# Mutating a nanobody against a Devosia PIN domain protein

The nanobody covers a mostly helical surface on its target, a predicted nucleic-acid-binding protein with a PIN domain from Devosia. The patch and its adjoining loops mix hydrophobic, polar and charged side chains.

Target sequence: MLGVDTNILVRFLADDDPVQTPLAIRLVGQEANHPYYVGLVVMAETYTVLTRVKKFPADRVISALRMVLRSDVFVVEDADIVREGLEDCERLGCGLADAIIARSHVARGCRATATFDIRAQRLDAMIAVEDCL

Starting nanobody: QVQLVETGGGLVQAGGSLRLSCAASGNTSGIFTMGWFRQAPGKQRELVAAINVLGTEKYADSVKGRFTISRDNTKGSVYLQMNSLKPEDTAVYYCAALSASRRVGGRTYWGRGTQVTVSS

All structures and effects on binding here are computed predictions, not measurements. Numbering runs sequentially along each chain, without an antibody scheme. Each variant mutates the working design, the best nanobody so far.

## Ser29 to Arg, Phe32 to Pro

In the binder's CDR1 loop, Ser29 rests against target Arg70, while Phe32 sits among target Phe12, Leu13, Met67, Val68, Ser71 and Phe74. The pair of mutations is predicted to diminish binding, and the variant cannot be placed reliably. Losing the aromatic ring is a plausible cause, though an arginine beside target Arg70 could also hurt.

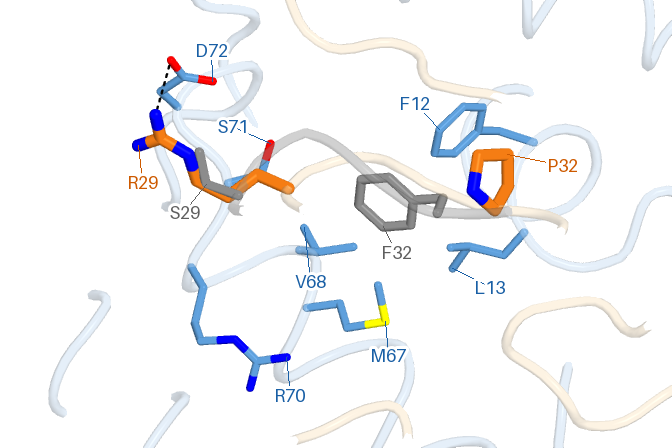
Ser29 to Arg and Phe32 to Pro, with old side chains gray, new ones orange, and target residues including Phe12, Met67 and Arg70 blue. These views use one predicted model apiece and draw its polar contacts as dashes; the text counts only contacts that most of the models share.

## Arg103 to Leu

Arg103 in CDR3 has no stable partner on the target. Leucine leaves predicted binding essentially unchanged. It finds no partner either, which suggests a position outside the interface.

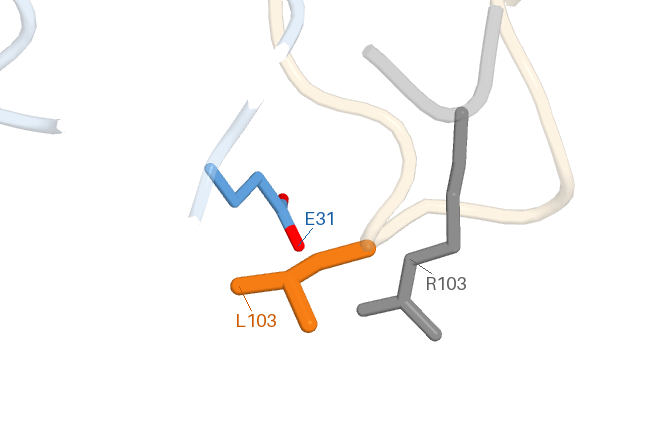
Arg103 to Leu near target Glu31, with the old binder overlaid on the new pose.

## Asn52 to Leu, Leu54 to Phe

In CDR2, Asn52 hydrogen-bonds to the backbone of target Leu13, and Leu54 nestles among target Leu13, Ala14, Leu50, Phe56, Val61 and Ala64. This variant is predicted to diminish binding sharply. No dependable pose emerges. Leucine's side chain cannot make that hydrogen bond and phenylalanine may overfill the pocket, but the effects cannot be separated.

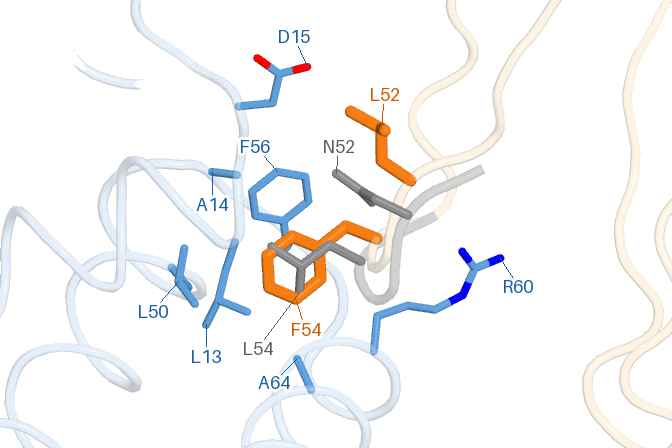
Asn52 to Leu and Leu54 to Phe, with target Leu13, Ala14, Leu50 and Phe56.

## Val53 to Arg, Gly55 to Asp

Binder Val53 lies against target Ala64 and Met67, and Gly55 grazes target Arg60. Together the mutations are predicted to diminish binding greatly, leaving the placement uncertain. Arginine may suit the hydrophobic helix face poorly, or the loop may need glycine's flexibility.

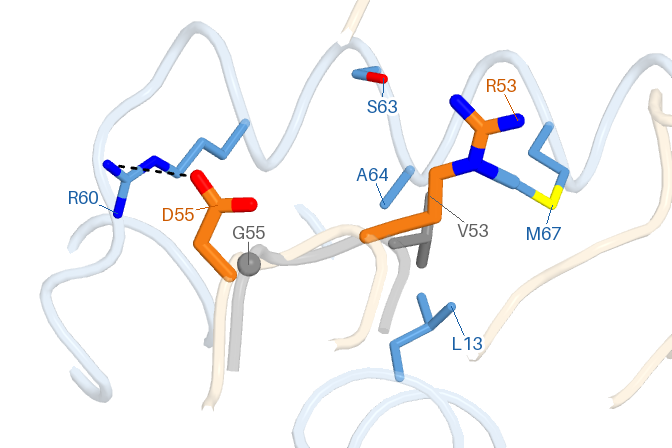
Val53 to Arg and Gly55 to Asp, with target Arg60, Ala64 and Met67.

## Phe32 to Tyr

This mutation adds a hydroxyl to the binder ring lodged among target Phe12, Met67 and their neighbours. Predicted binding holds about level. Tyr32 keeps only target Phe12, and binder Val53 loses target Met67. New hydrogen bonds from the backbone of binder Ala100 and Arg102 to target Ser71 and Asp72, respectively, may compensate. The working design keeps phenylalanine.

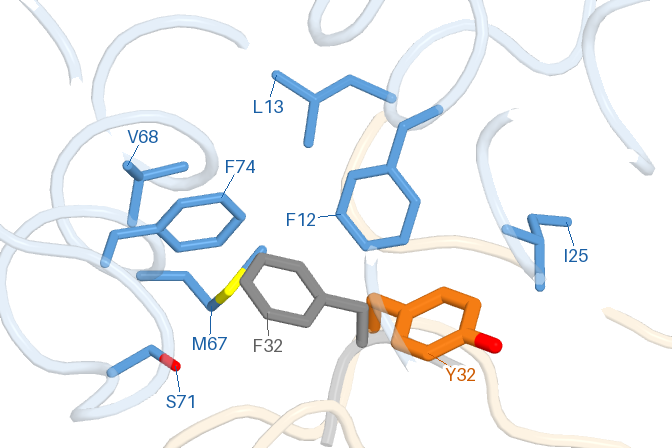
Phe32 to Tyr among target Phe12, Leu13, Met67 and Phe74.

## Phe32 to Tyr, Gly55 to Val

The same ring change now comes with valine at binder Gly55, which lightly brushes target Arg60. The combination is predicted to diminish binding and yields no trustworthy pose. Since tyrosine alone is neutral, valine is the likelier cause, perhaps by straining the CDR2 turn.

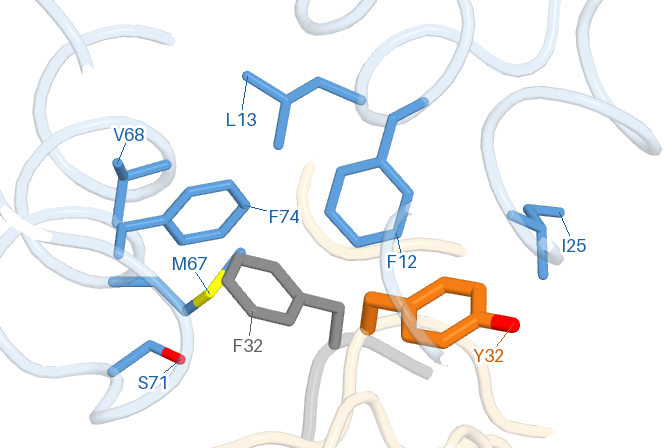
Phe32 to Tyr in the double variant, with target Phe12, Ile25 and Val68.

## Arg107 to Glu

Arg107 in CDR3 only just reaches target Glu31. Reversing its charge has little predicted effect on binding. Glutamate makes no lasting contact, so the original one probably contributes little.

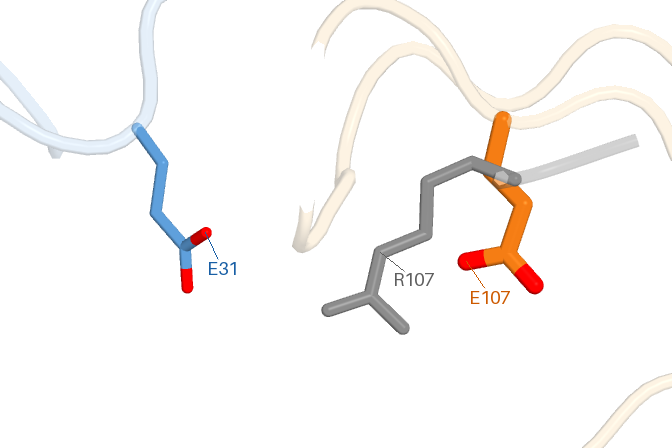
Arg107 to Glu beside target Glu31.

## Leu54 to Lys

Binder Leu54 occupies the pocket that includes target Leu13, Leu50 and Val61. Lysine is predicted to diminish binding severely, with no convincing bound arrangement. Burying a charge among hydrophobic side chains is the likely penalty.

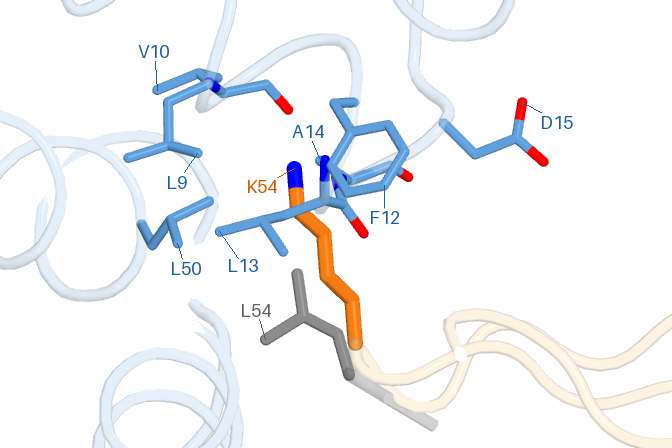
Leu54 to Lys, overlaid on the earlier design's pose, with target Leu13, Ala14 and Leu50.

## Gly30 to Asn, Ser101 to Gly

Gly30 in CDR1 skims target Ser71, while Ser101 in CDR3 leans on target Glu31. This variant is predicted to boost binding and replaces the starting sequence as the working design. Asn30 hydrogen-bonds to target Ser71 and Asp72, including the latter's backbone, whereas Gly101 merely brushes target His34. The new bonds to this polar loop are an appealing explanation, but neither mutation is tested alone.

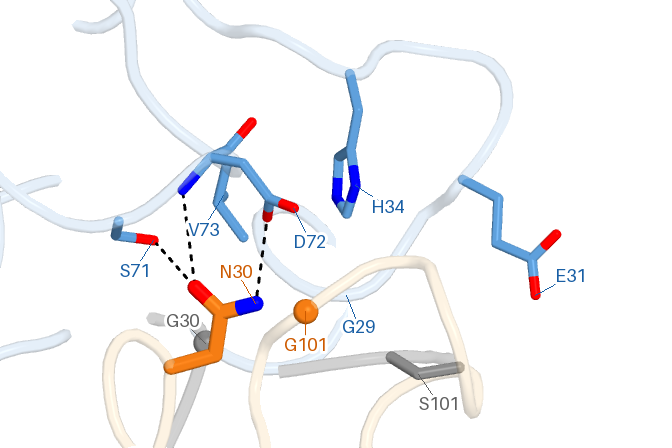
Gly30 to Asn and Ser101 to Gly, with target Glu31, His34, Ser71 and Asp72.

## Gly101 to Pro, Arg102 to Lys

Binder Gly101 has its faint contact with target His34, and binder Arg102 has no consistent partner. Changing both is predicted to diminish binding. Pro101 meets target Ile25 and Lys102 stays unengaged. Elsewhere, binder Val104 reaches target Arg26, and binder Arg107 forms a salt bridge with target Glu31. These added contacts do not explain the decline.

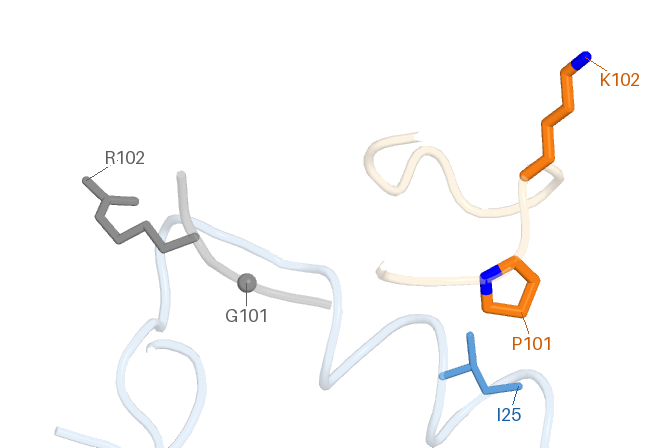
Gly101 to Pro and Arg102 to Lys near target Ile25, with the old binder overlaid on the new pose.

## Thr56 to Val, Arg107 to Tyr

Thr56 in CDR2 hydrogen-bonds to the backbone of target Ala14, while binder Arg107 now lacks a steady contact. The two mutations are predicted to boost binding, and both are carried forward. Val56 trades the hydrogen bond for packing against target Phe56; Tyr107 shows no persistent contact at this stage. A nonpolar side chain may suit the pocket's aromatic rim, although the gain cannot be assigned to valine alone.

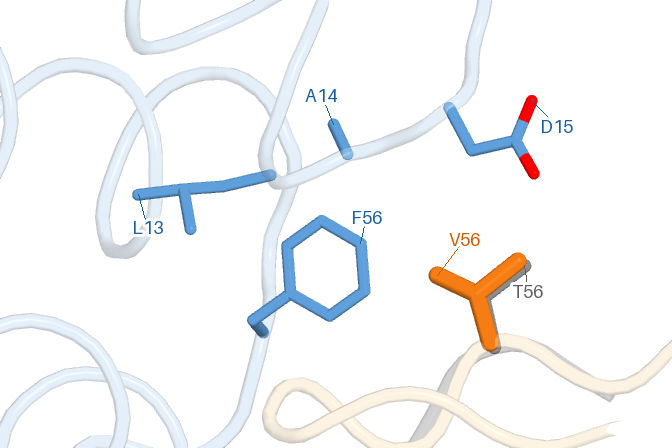
Thr56 to Val, with target Leu13, Ala14, Asp15 and Phe56.

## Ser99 to Leu

Ser99 in CDR3 makes no sustained contact with the target. Leucine is predicted to boost binding and joins the working design. It settles against target Phe12 and Val28. Binder Ala100 gains target Ile25 and binder Arg102 gains target Pro22 and Ile25, while binder Asn73 loses target Ser63. Leucine probably extends the hydrophobic interface and helps seat CDR3 along the helix.

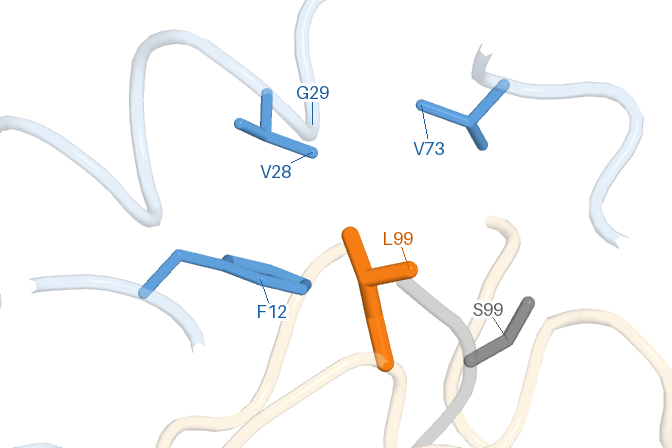
Ser99 to Leu, with target Phe12, Val28, Gly29 and Val73.

## Val53 to Tyr, Leu54 to Tyr

Binder Val53 now touches target Ser63 and Ala64, and binder Leu54 fills its pocket, also reaching target Arg60. Two tyrosines are predicted to diminish binding steeply, and no reliable pose remains. The rings may be too bulky for this snug site, though either one could be responsible.

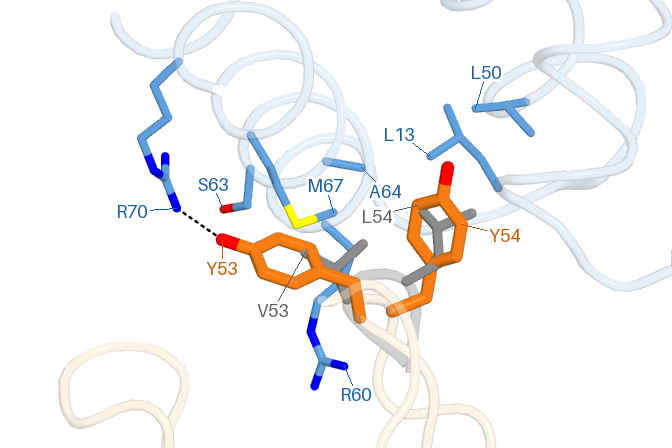
Val53 to Tyr and Leu54 to Tyr, with target Leu13, Leu50, Ser63 and Ala64.

## Ala100 to Thr

Binder Ala100 fits against target Phe12 and Ile25. Threonine is predicted to diminish binding. It touches target Val28 instead, while binder Leu99 loses target Phe12 and Val28, and binder Arg102 loses target Pro22. The branched side chain seems to displace its neighbours.

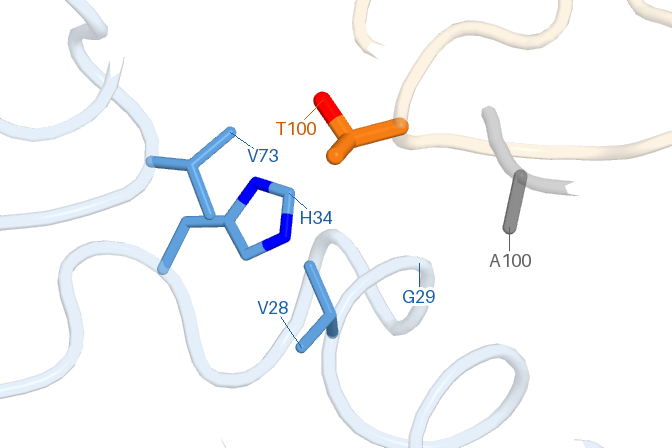
Ala100 to Thr near target Val28 and Gly29, with the old binder overlaid on the new pose.

## Lys58 to His

Lys58 in CDR2 forms a salt bridge with target Asp15. With histidine, predicted binding is much the same. His58 hydrogen-bonds to that aspartate and rests against it, apparently an adequate substitute, although binder Arg102 loses target Pro22 and Ile25. Lysine stays in the working design.

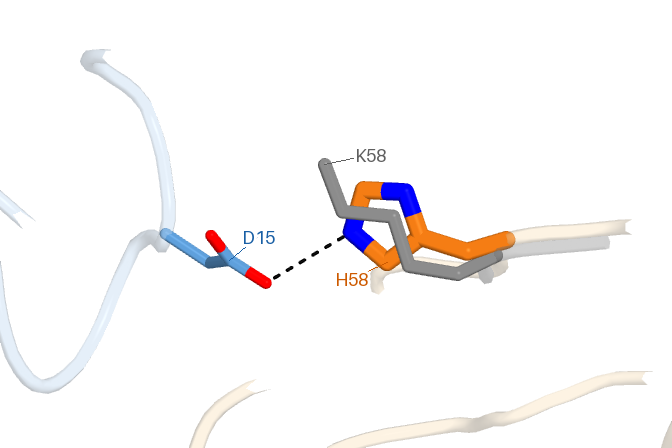
Lys58 to His beside target Asp15.

## Ala100 to Ser

Serine adds a hydroxyl to the binder methyl group facing target Phe12 and Ile25. The mutation is predicted to diminish binding. Ser100 only grazes target Ile25 and Gly29; binder Leu99 loses target Val28, and binder Arg102 leaves target Pro22 and Ile25. Even a small polar group appears to fit this nonpolar spot poorly.

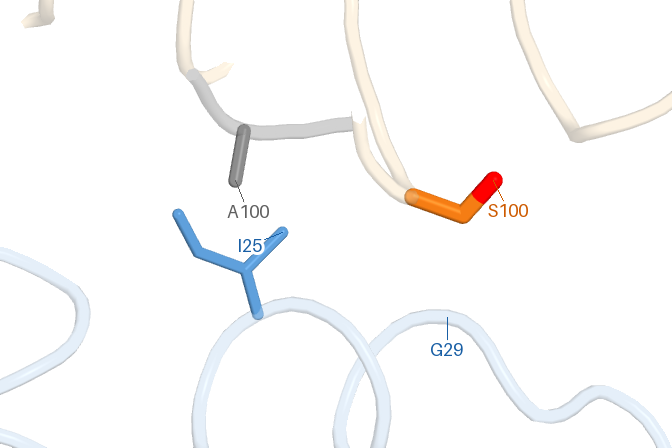
Ala100 to Ser near target Ile25 and Gly29, with the old binder overlaid on the new pose.

## Ala100 to Ser, Thr108 to Asn

Serine again replaces the alanine touching target Phe12 and Ile25, alongside a mutation at binder Thr108, which has no regular partner. This pair is predicted to diminish binding strongly. Ser100 skims target Gly29, His34 and Val73, binder Leu99 loses both partners, and binder Ser29 loses target Arg70. Asn108 remains unengaged, so any added cost is presumably indirect, perhaps through loop shape.

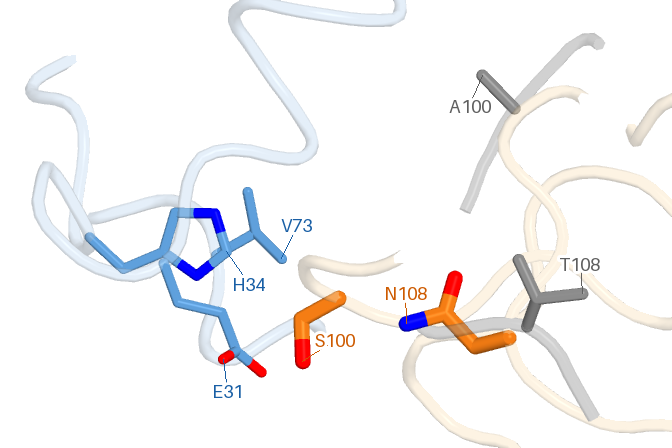
Ala100 to Ser and Thr108 to Asn, with target Glu31, His34 and Val73 and the old binder overlaid on the new pose.

## Ala100 to Lys

A long, charged side chain replaces binder Ala100 beside target Phe12 and Ile25. It is predicted to diminish binding by a wide margin. Lys100 forms a salt bridge with target Asp72, and binder Asn73 hydrogen-bonds to target Ser63. However, binder Leu99 loses target Phe12 and Val28, and binder Arg102 loses target Pro22. The polar gains apparently cannot repay the lost packing.

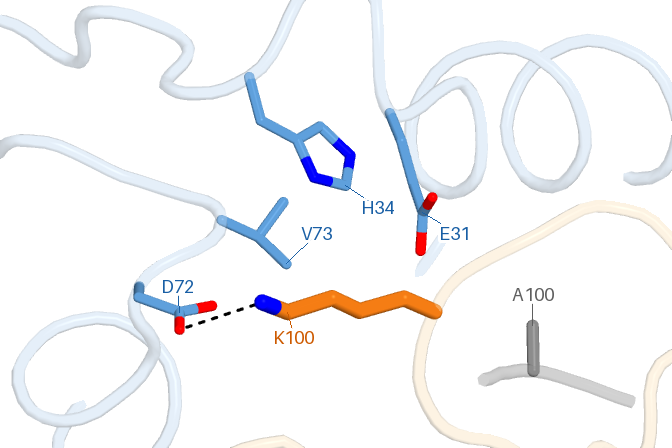
Ala100 to Lys near target His34 and Asp72, with the old binder overlaid on the new pose.

## The resulting design and what the target wants

The best design combines Gly30 to Asn, Thr56 to Val, Ser99 to Leu, Ser101 to Gly and Arg107 to Tyr. Together they are predicted to boost binding greatly over the start. In its confidently modelled interface, binder Tyr107 now lies against target Glu31, His34 and Val73, with a hydrogen bond to the histidine.

Final nanobody: QVQLVETGGGLVQAGGSLRLSCAASGNTSNIFTMGWFRQAPGKQRELVAAINVLGVEKYADSVKGRFTISRDNTKGSVYLQMNSLKPEDTAVYYCAALLAGRRVGGYTYWGRGTQVTVSS

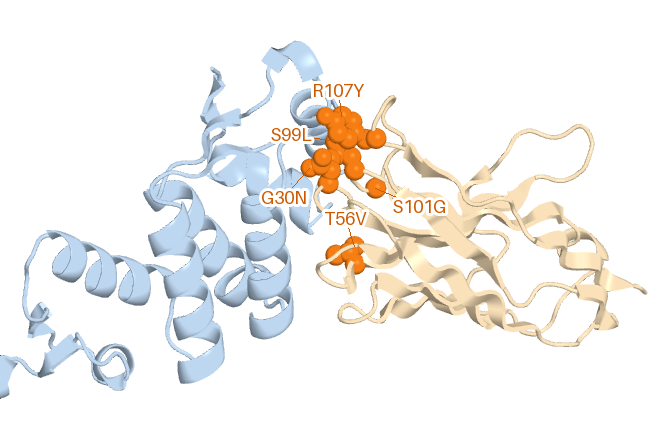
The whole final complex, with the target pale blue, the binder pale orange and side chains that differ from the start as orange spheres.

The predictions favor a hydrophobic anchor from each binder loop: an aromatic ring at position 32, leucine at 54 in the pocket around target Leu13 and Leu50, and leucine at 99 against target Phe12 and Val28. At binder position 100, small, nonpolar alanine outperforms every replacement tried.

Around this core, they favor polar partners for the target's exposed groups: binder Asn52 at the backbone of target Leu13, Asn30 at target Ser71 and Asp72, and lysine or histidine at 58 for target Asp15. Binder Asn30 with Gly101, and Val56 with Tyr107, are supported only as pairs.

The predictions argue against charge at binder position 54 and, from combined mutations, against bulky or charged replacements across 53 to 55. They also disfavor new polar contacts that come at the expense of CDR3's hydrophobic packing.